User: What chemical problem does this site pose? The target is a DUF1858 domain-containing protein from Bacillota, possibly just one domain of it, and the binder is a nanobody.

Target sequence: MSKVLKLNESILELVTRHPEAVDIMAGLGFHDITKPGMLQTAGRFMTLSKGMKLKRIELETVRLAFEQHGFGIIE

Starting nanobody: QVQLVESGGGLVQAGGSLRLSCAASGRTSGILFYGWFRQAPGKERESVAAIRWYGDSTHYADSVKGRFTISRDNSKNTVYLQMNSLKPEDTAVYYCAAVAFSPDSGYALEMYWGQGTQVTVSS

Co-folded model of the target and the binder:
Amino acid sequence: MSKVLKLNESILELVTRHPEAVDIMAGLGFHDITKPGMLQTAGRFMTLSKGMKLKRIELETVRLAFEQHGFGIIE
Amino acid sequence: QVQLVESGGGLVQAGGSLRLSCAASGRTSGILFYGWFRQAPGKERESVAAIRWYGDSTHYADSVKGRFTISRDNSKNTVYLQMNSLKPEDTAVYYCAAVAFSPDSGYALEMYWGQGTQVTVSS
Repeated sequence: MSKVLKLNESILELVTRHPEAVDIMAGLGFHDITKPGMLQTAGRFMTLSKGMKLKRIELETVRLAFEQHGFGIIE
Repeated sequence: QVQLVESGGGLVQAGGSLRLSCAASGRTSGILFYGWFRQAPGKERESVAAIRWYGDSTHYADSVKGRFTISRDNSKNTVYLQMNSLKPEDTAVYYCAAVAFSPDSGYALEMYWGQGTQVTVSS
């Protein structure tokens, strides 16, 4: 079963289905999500697309990191 | 820096209501989200409700959905938790939390916590 990342799903939903995504996101500069309570507060409303815009991270960088871990990207 | 002070806790009979307040002070202009968490003795702290500061988006834990309402008053930098139809299992220390931009970085997020307020629901 292939792993699928939707850029507009909540970060909490993504991490709940695929816990390994936490470390991938931290490696891309999304360290914030590892702080206690952050996923249950901000992660309910934030998405990867919003986080990329906020942190000025290019889509290609995100795509490569996730594809290396077997994810397919849906925009 | 953001400081959070909870108030409104107390002892209430089952079926009763309480309204918690969380007053924010300090660098409040960067706050993006608030949350209420609770922790009963011997249990892990759990999320109860969350609200996006700008907009109408809210979220509730299943165990409180329909009974609790999170709300905000932007002019007072205050978030509220209206707790209705209280049950003994709602007994816990309730913590306010805020997510805000870091004062050291315009794009890093920080988590701030209040000291907690005790809610005790007697049968």

Expert: The nanobody must cover a greasy patch ringed by charges. The target offers M38, A42, F45, M46 and L54, bordered by D32, K35, R44, K50 and K55. Numbering runs sequentially along each chain, without an antibody scheme. All structures and outcomes here are computed, with binding predicted from a model's score for the interface.

User: The first round makes F33W and Y34F in the nanobody's CDR1. F33 rests against target A42, F45 and M46, while Y34 grazes T41. What happens?

Expert: The predicted loss is large, and the model cannot place the nanobody reliably. Extra ring bulk or the missing hydroxyl could be responsible.

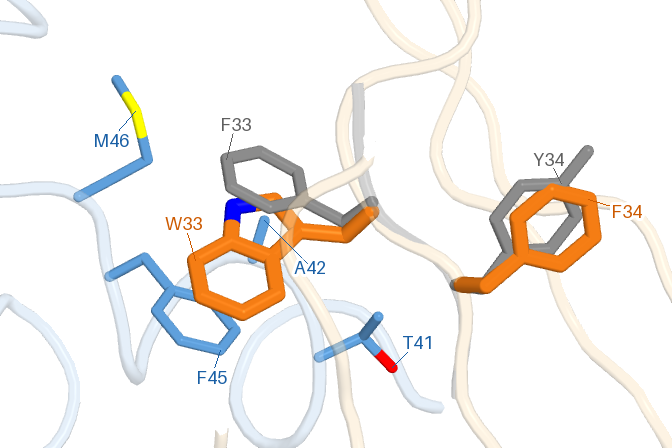
F33W and Y34F overlaid on the earlier pose near target T41, A42, F45 and M46, with old side chains gray, new ones orange and target residues blue. These views use one predicted model apiece and draw its polar contacts as dashes; the description keeps to bonds found in a majority of the models.

User: And F33Y alone, against those same partners?

Expert: It is predicted to be neutral, so the starting design remains the incumbent, the best so far. Tyrosine keeps target A42 and F45 but drops M46, while binder Y107 gains target L54. Keeping a six-membered ring probably preserves the fit.

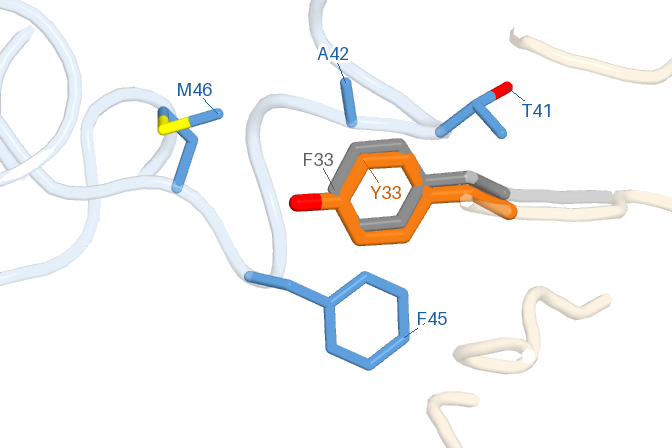
F33Y beside target T41, A42, F45 and M46.

User: What about F33V with A108P? A108, in CDR3, brushes target D32 and K55.

Expert: The modelled interaction gets weaker. V33 touches target T41 and F45 but misses A42 and M46, and binder Y107 loses its backbone hydrogen bond to K55. Valine may underfill the patch, or proline may distort the loop.

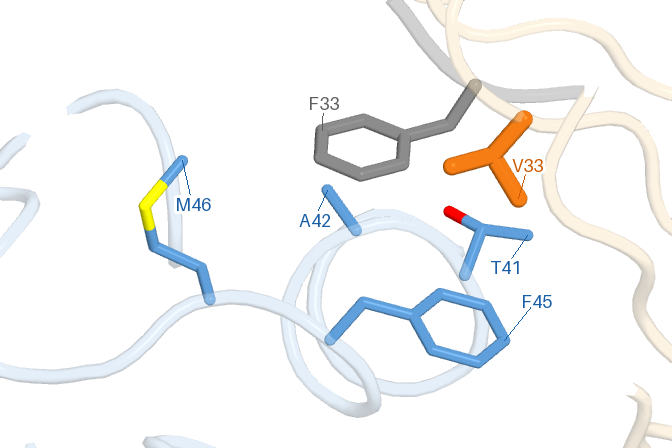
F33V beside target T41, A42, F45 and M46.

User: Now F33M with E110D, where CDR3's E110 forms a salt bridge with target K35?

Expert: This pair is inferior by the score. D110 keeps the bridge, and M33 meets target T41, A42 and F45 but not M46. A flexible chain may replace a flat ring poorly, though the shorter acid could also matter.

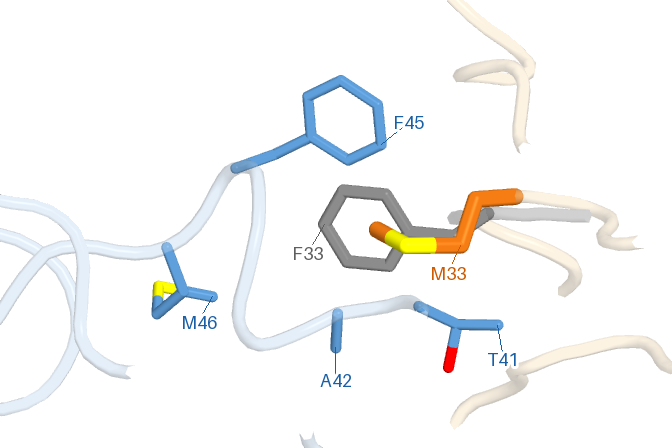
F33M beside target T41, A42, F45 and M46.

User: How do S57T and M111L fare? S57 in CDR2 leans on target F45, and M111 in CDR3 covers G37 and M38.

Expert: They bring a predicted loss. Both new residues keep the same partners, so the contacts don't explain it.

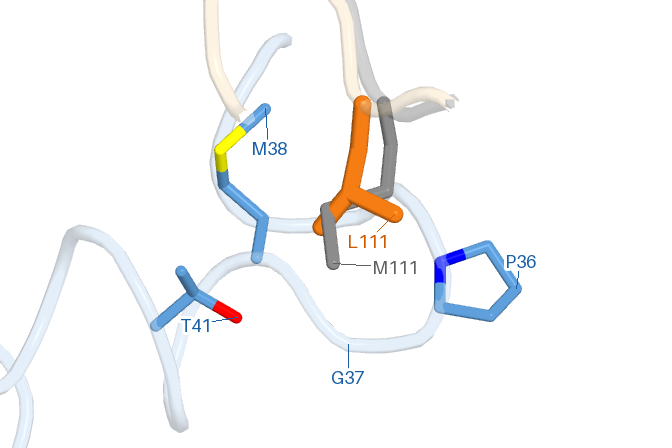
M111L near target P36, G37, M38 and T41.

User: Next come Y34H and G35E, at CDR1 positions that only skim target T41.

Expert: The pair is predicted to be strongly deleterious, leaving no trustworthy pose. Glutamate may not fit where glycine sat, or histidine may disturb the nanobody's own packing.

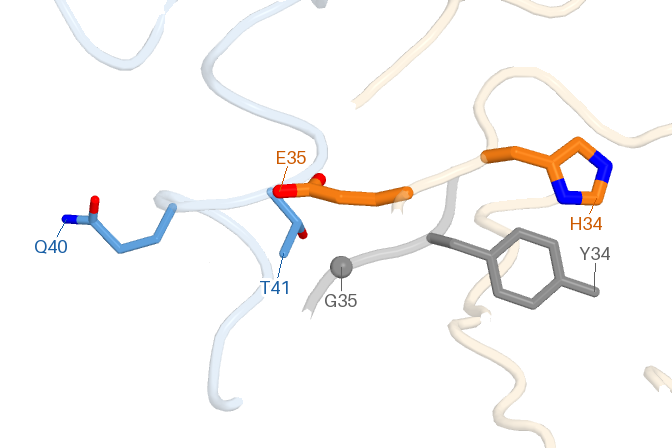
G35E and Y34H near target Q40 and T41.

User: What does Y107G do? This CDR3 tyrosine makes a backbone hydrogen bond to target K55.

Expert: The modelled interaction gets stronger, making this the incumbent. G107 keeps the bond, which needs no side chain. Glycine perhaps lets the loop settle more comfortably.

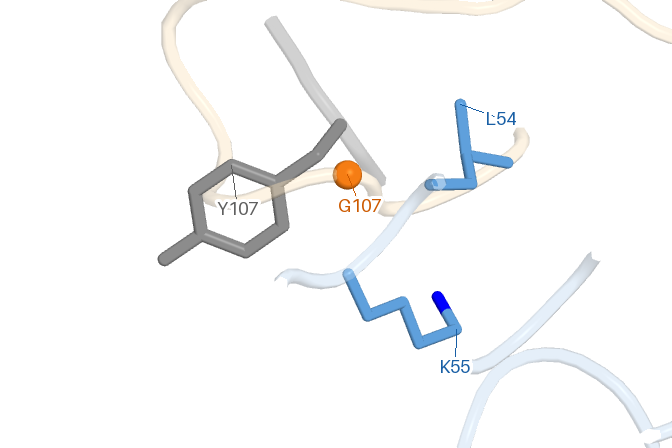
Y107G beside target L54 and K55.

User: On that background, what of F101Y and A108V? F101 in CDR3 lies against target L54, and A108 lightly meets D32 and K55.

Expert: The prediction hardly moves, and neither edit is kept. Y101 still meets L54, while V108 only grazes D32, K35 and K55. Neither seems to add a useful interaction.

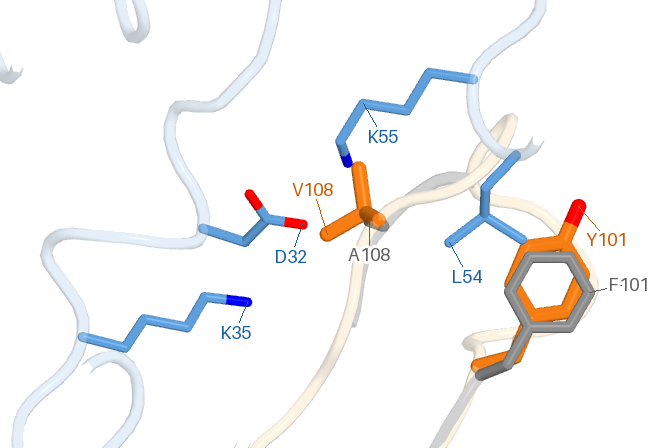
A108V and F101Y near target D32, K35, L54 and K55.

User: And S57G with A108N, replacing the serine on target F45 and that same alanine?

Expert: This is a predicted gain, and both edits join the incumbent. N108 hydrogen bonds to target K55, while G57 largely withdraws from F45. An amide plausibly suits this charged rim, though the glycine may share the credit.

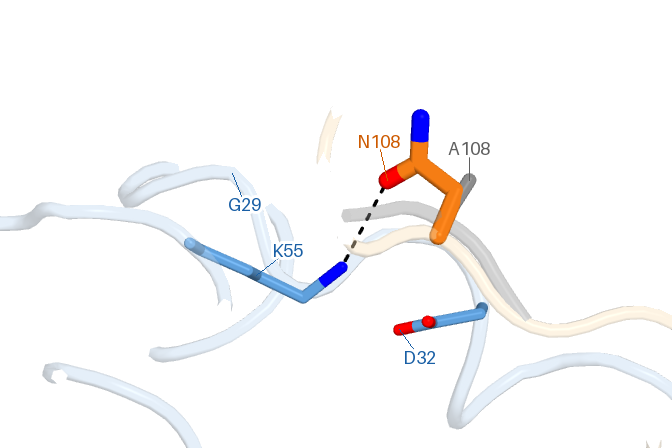
A108N near target G29, D32 and K55.

User: Consider L109V with M111D. L109 in CDR3 touches target D32 and M38, with backbone hydrogen bonds to D32 and K35. M111 covers G37 and M38.

Expert: The result is far inferior by the score, with no dependable pose. Burying an acid against M38 would be costly, and shortening leucine may leave a gap.

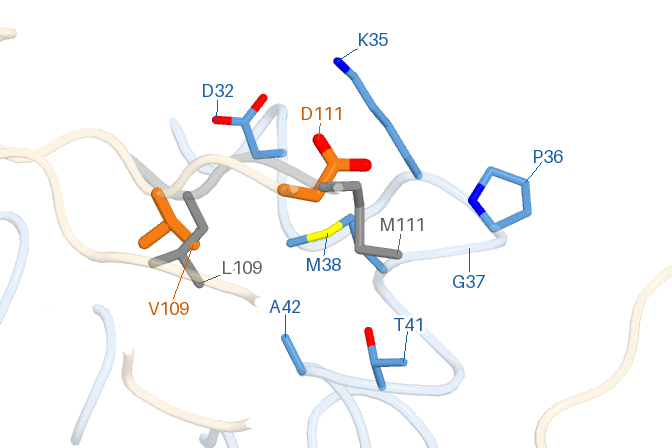
M111D and L109V near target D32, K35, P36, G37, M38, T41 and A42.

User: What about F33W by itself, replacing the ring on target A42, F45 and M46?

Expert: It is predicted to be deleterious. Tryptophan reaches the same partners, so its larger ring may simply fit less well. The first round's loss was larger, hinting that Y34F contributed, although the background differs.

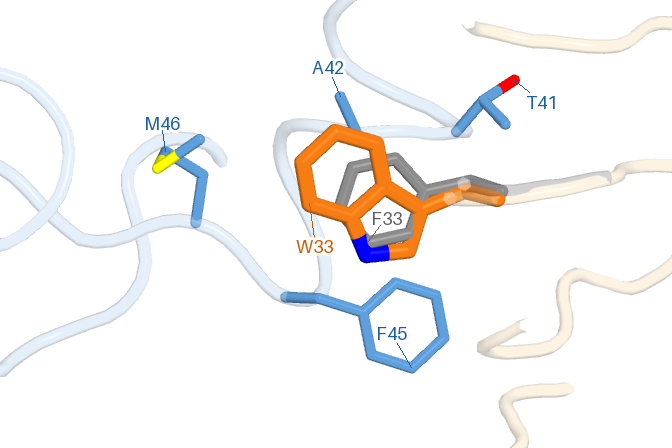
F33W beside target T41, A42, F45 and M46.

User: And M111Q alone, over target G37 and M38?

Expert: The modelled interaction gets much weaker, and no convincing pose emerges. Glutamine is close to methionine in size, so polarity is the likely problem. That also fits the round with aspartate here.

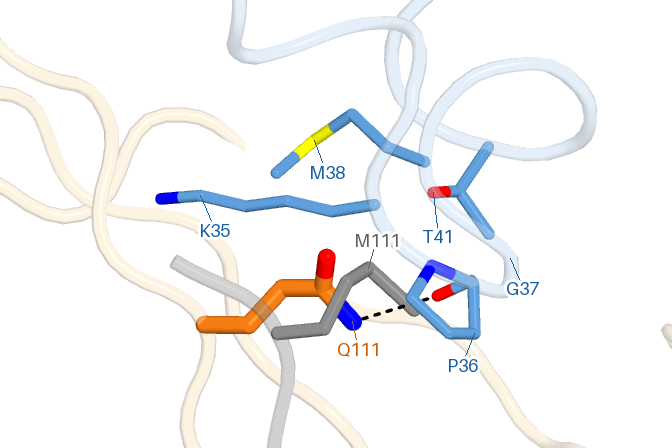
M111Q near target K35, P36, G37, M38 and T41.

User: The next round pairs R52K with N108Q. R52 in CDR2 lies on target F45, near the like charge of K50, and N108 bonds to K55.

Expert: The score shows no real change, so the incumbent stays. K52 keeps both F45 and the charged neighbour. Q108 trades K55 for hydrogen bonds to the backbone of target G29 and D32, apparently an even exchange.

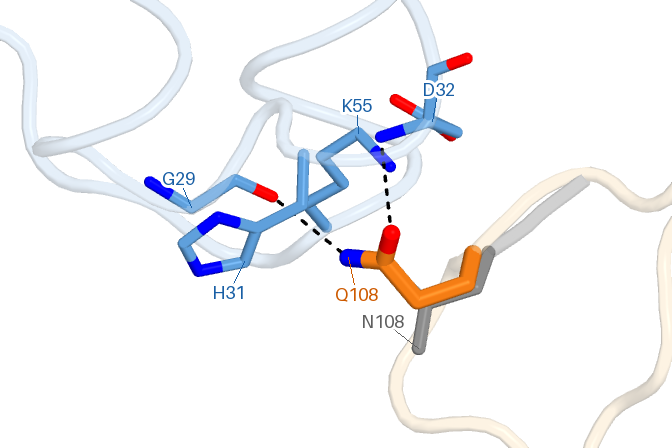
N108Q near target G29, H31, D32 and K55.

User: How about F33G with H59N? F33 covers target A42, F45 and M46, and CDR2's H59 sits against R44 and F45.

Expert: There is a large predicted loss. G33 makes no lasting contact, whereas N59 keeps both partners and hydrogen bonds to R44. The missing ring is the likelier cause, though it isn't isolated.

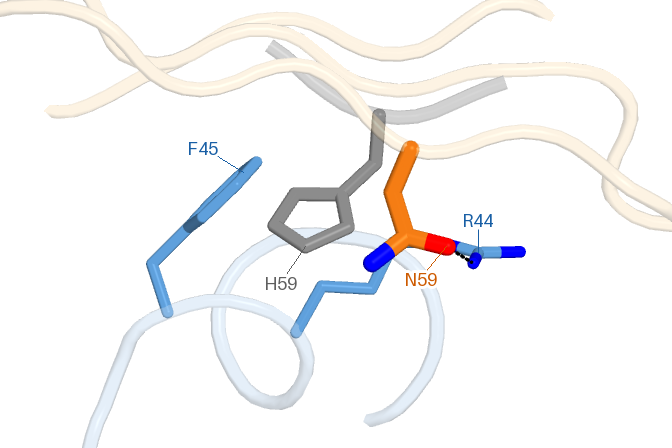
H59N beside target R44 and F45.

User: Then F101L with M111I, at the contacts with target L54 and with G37 and M38, respectively?

Expert: This design is superior by the score and becomes the incumbent. The partners are unchanged, so better nonpolar fit is only an inference, and neither edit can claim it alone. Leucine at 111 accompanied a predicted loss, so shape may matter there, unless S57T was responsible.

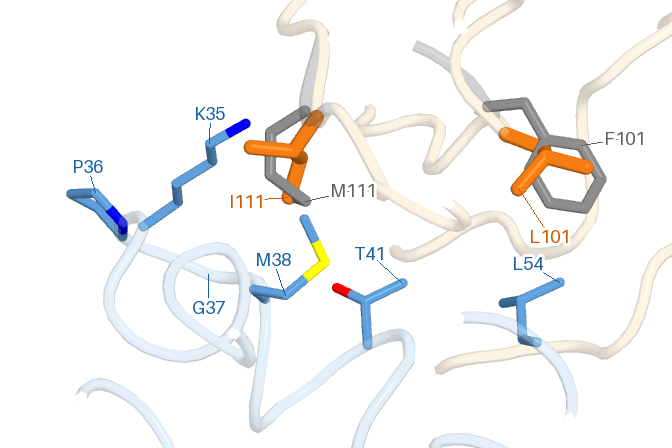
M111I and F101L near target K35, P36, G37, M38, T41 and L54.

User: What follows from G35E with L109G? G35 skims target T41, while L109 touches D32 and M38 and bonds through its backbone to D32 and K35.

Expert: The modelled interaction weakens sharply, and the placement becomes uncertain. Removing leucine could expose M38, but G35E also appeared in an earlier large predicted loss, so either may be responsible.

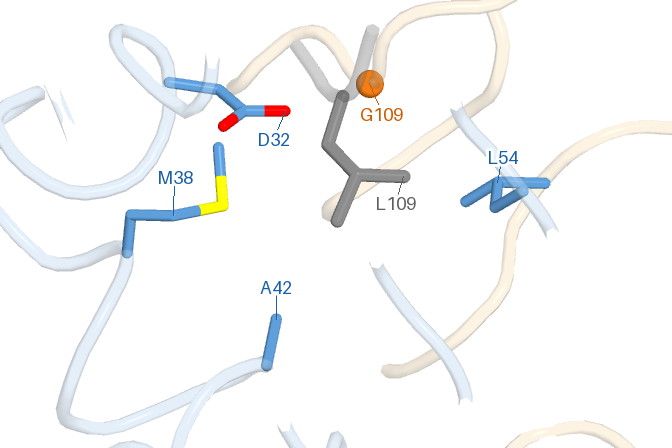
L109G overlaid on the earlier pose near target D32, M38, A42 and L54.

User: And T58I with H59E in CDR2? T58 grazes target F45, and H59 now rests on R44.

Expert: They are predicted to be neutral and are not kept. I58 remains peripheral, and E59 touches R44 and F45. No salt bridge appears, which may be why the opposite charge brings no evident benefit.

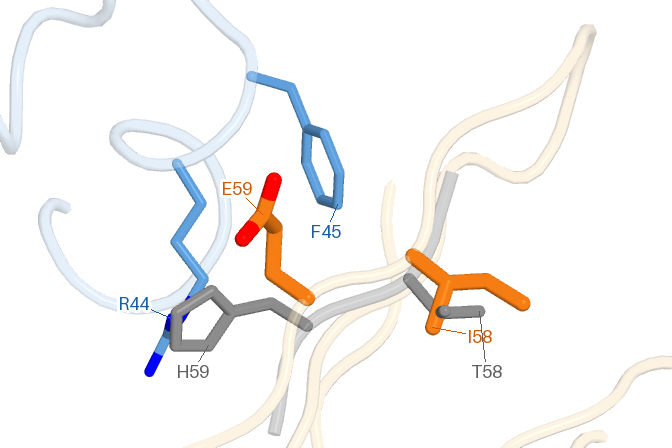
H59E and T58I beside target R44 and F45.

User: Which design is best overall?

Expert: The one carrying S57G, F101L, Y107G, A108N and M111I. It is far superior to the start by the score, and its predicted interface is confident.

Final nanobody: QVQLVESGGGLVQAGGSLRLSCAASGRTSGILFYGWFRQAPGKERESVAAIRWYGDGTHYADSVKGRFTISRDNSKNTVYLQMNSLKPEDTAVYYCAAVALSPDSGGNLEIYWGQGTQVTVSS

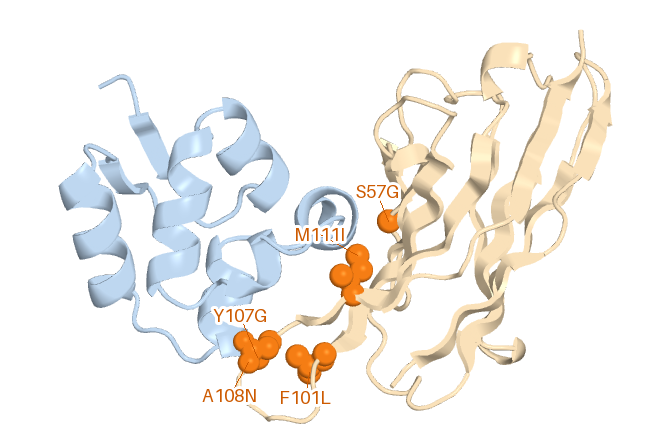
The final complex, with the target pale blue, the binder pale orange and side chains that differ from the start as orange spheres.

User: So what does this target want from a binder?

Expert: The predictions favor a nonpolar centre. Binder position 33 does best with phenylalanine or tyrosine against target A42 and F45. Target M38 is covered by binder V99, L109 and I111, and target L54 by L101. Unedited binder residues add support, with F37 on target G37 and Q40, A50 on F45, and S47 bonding to R44.

At the charged rim, the predictions favor backbone hydrogen bonds from binder G107 to target K55 and from L109 to D32 and K35, with an amide at 108. Binder positions 52, 58 and 59 appear more tolerant, and the best design has glycine at 57.

They argue against tryptophan at 33 and polar side chains at 111. Judging only from paired edits, they also disfavor losing the ring at 33, shortening L109, or altering Y34 and G35.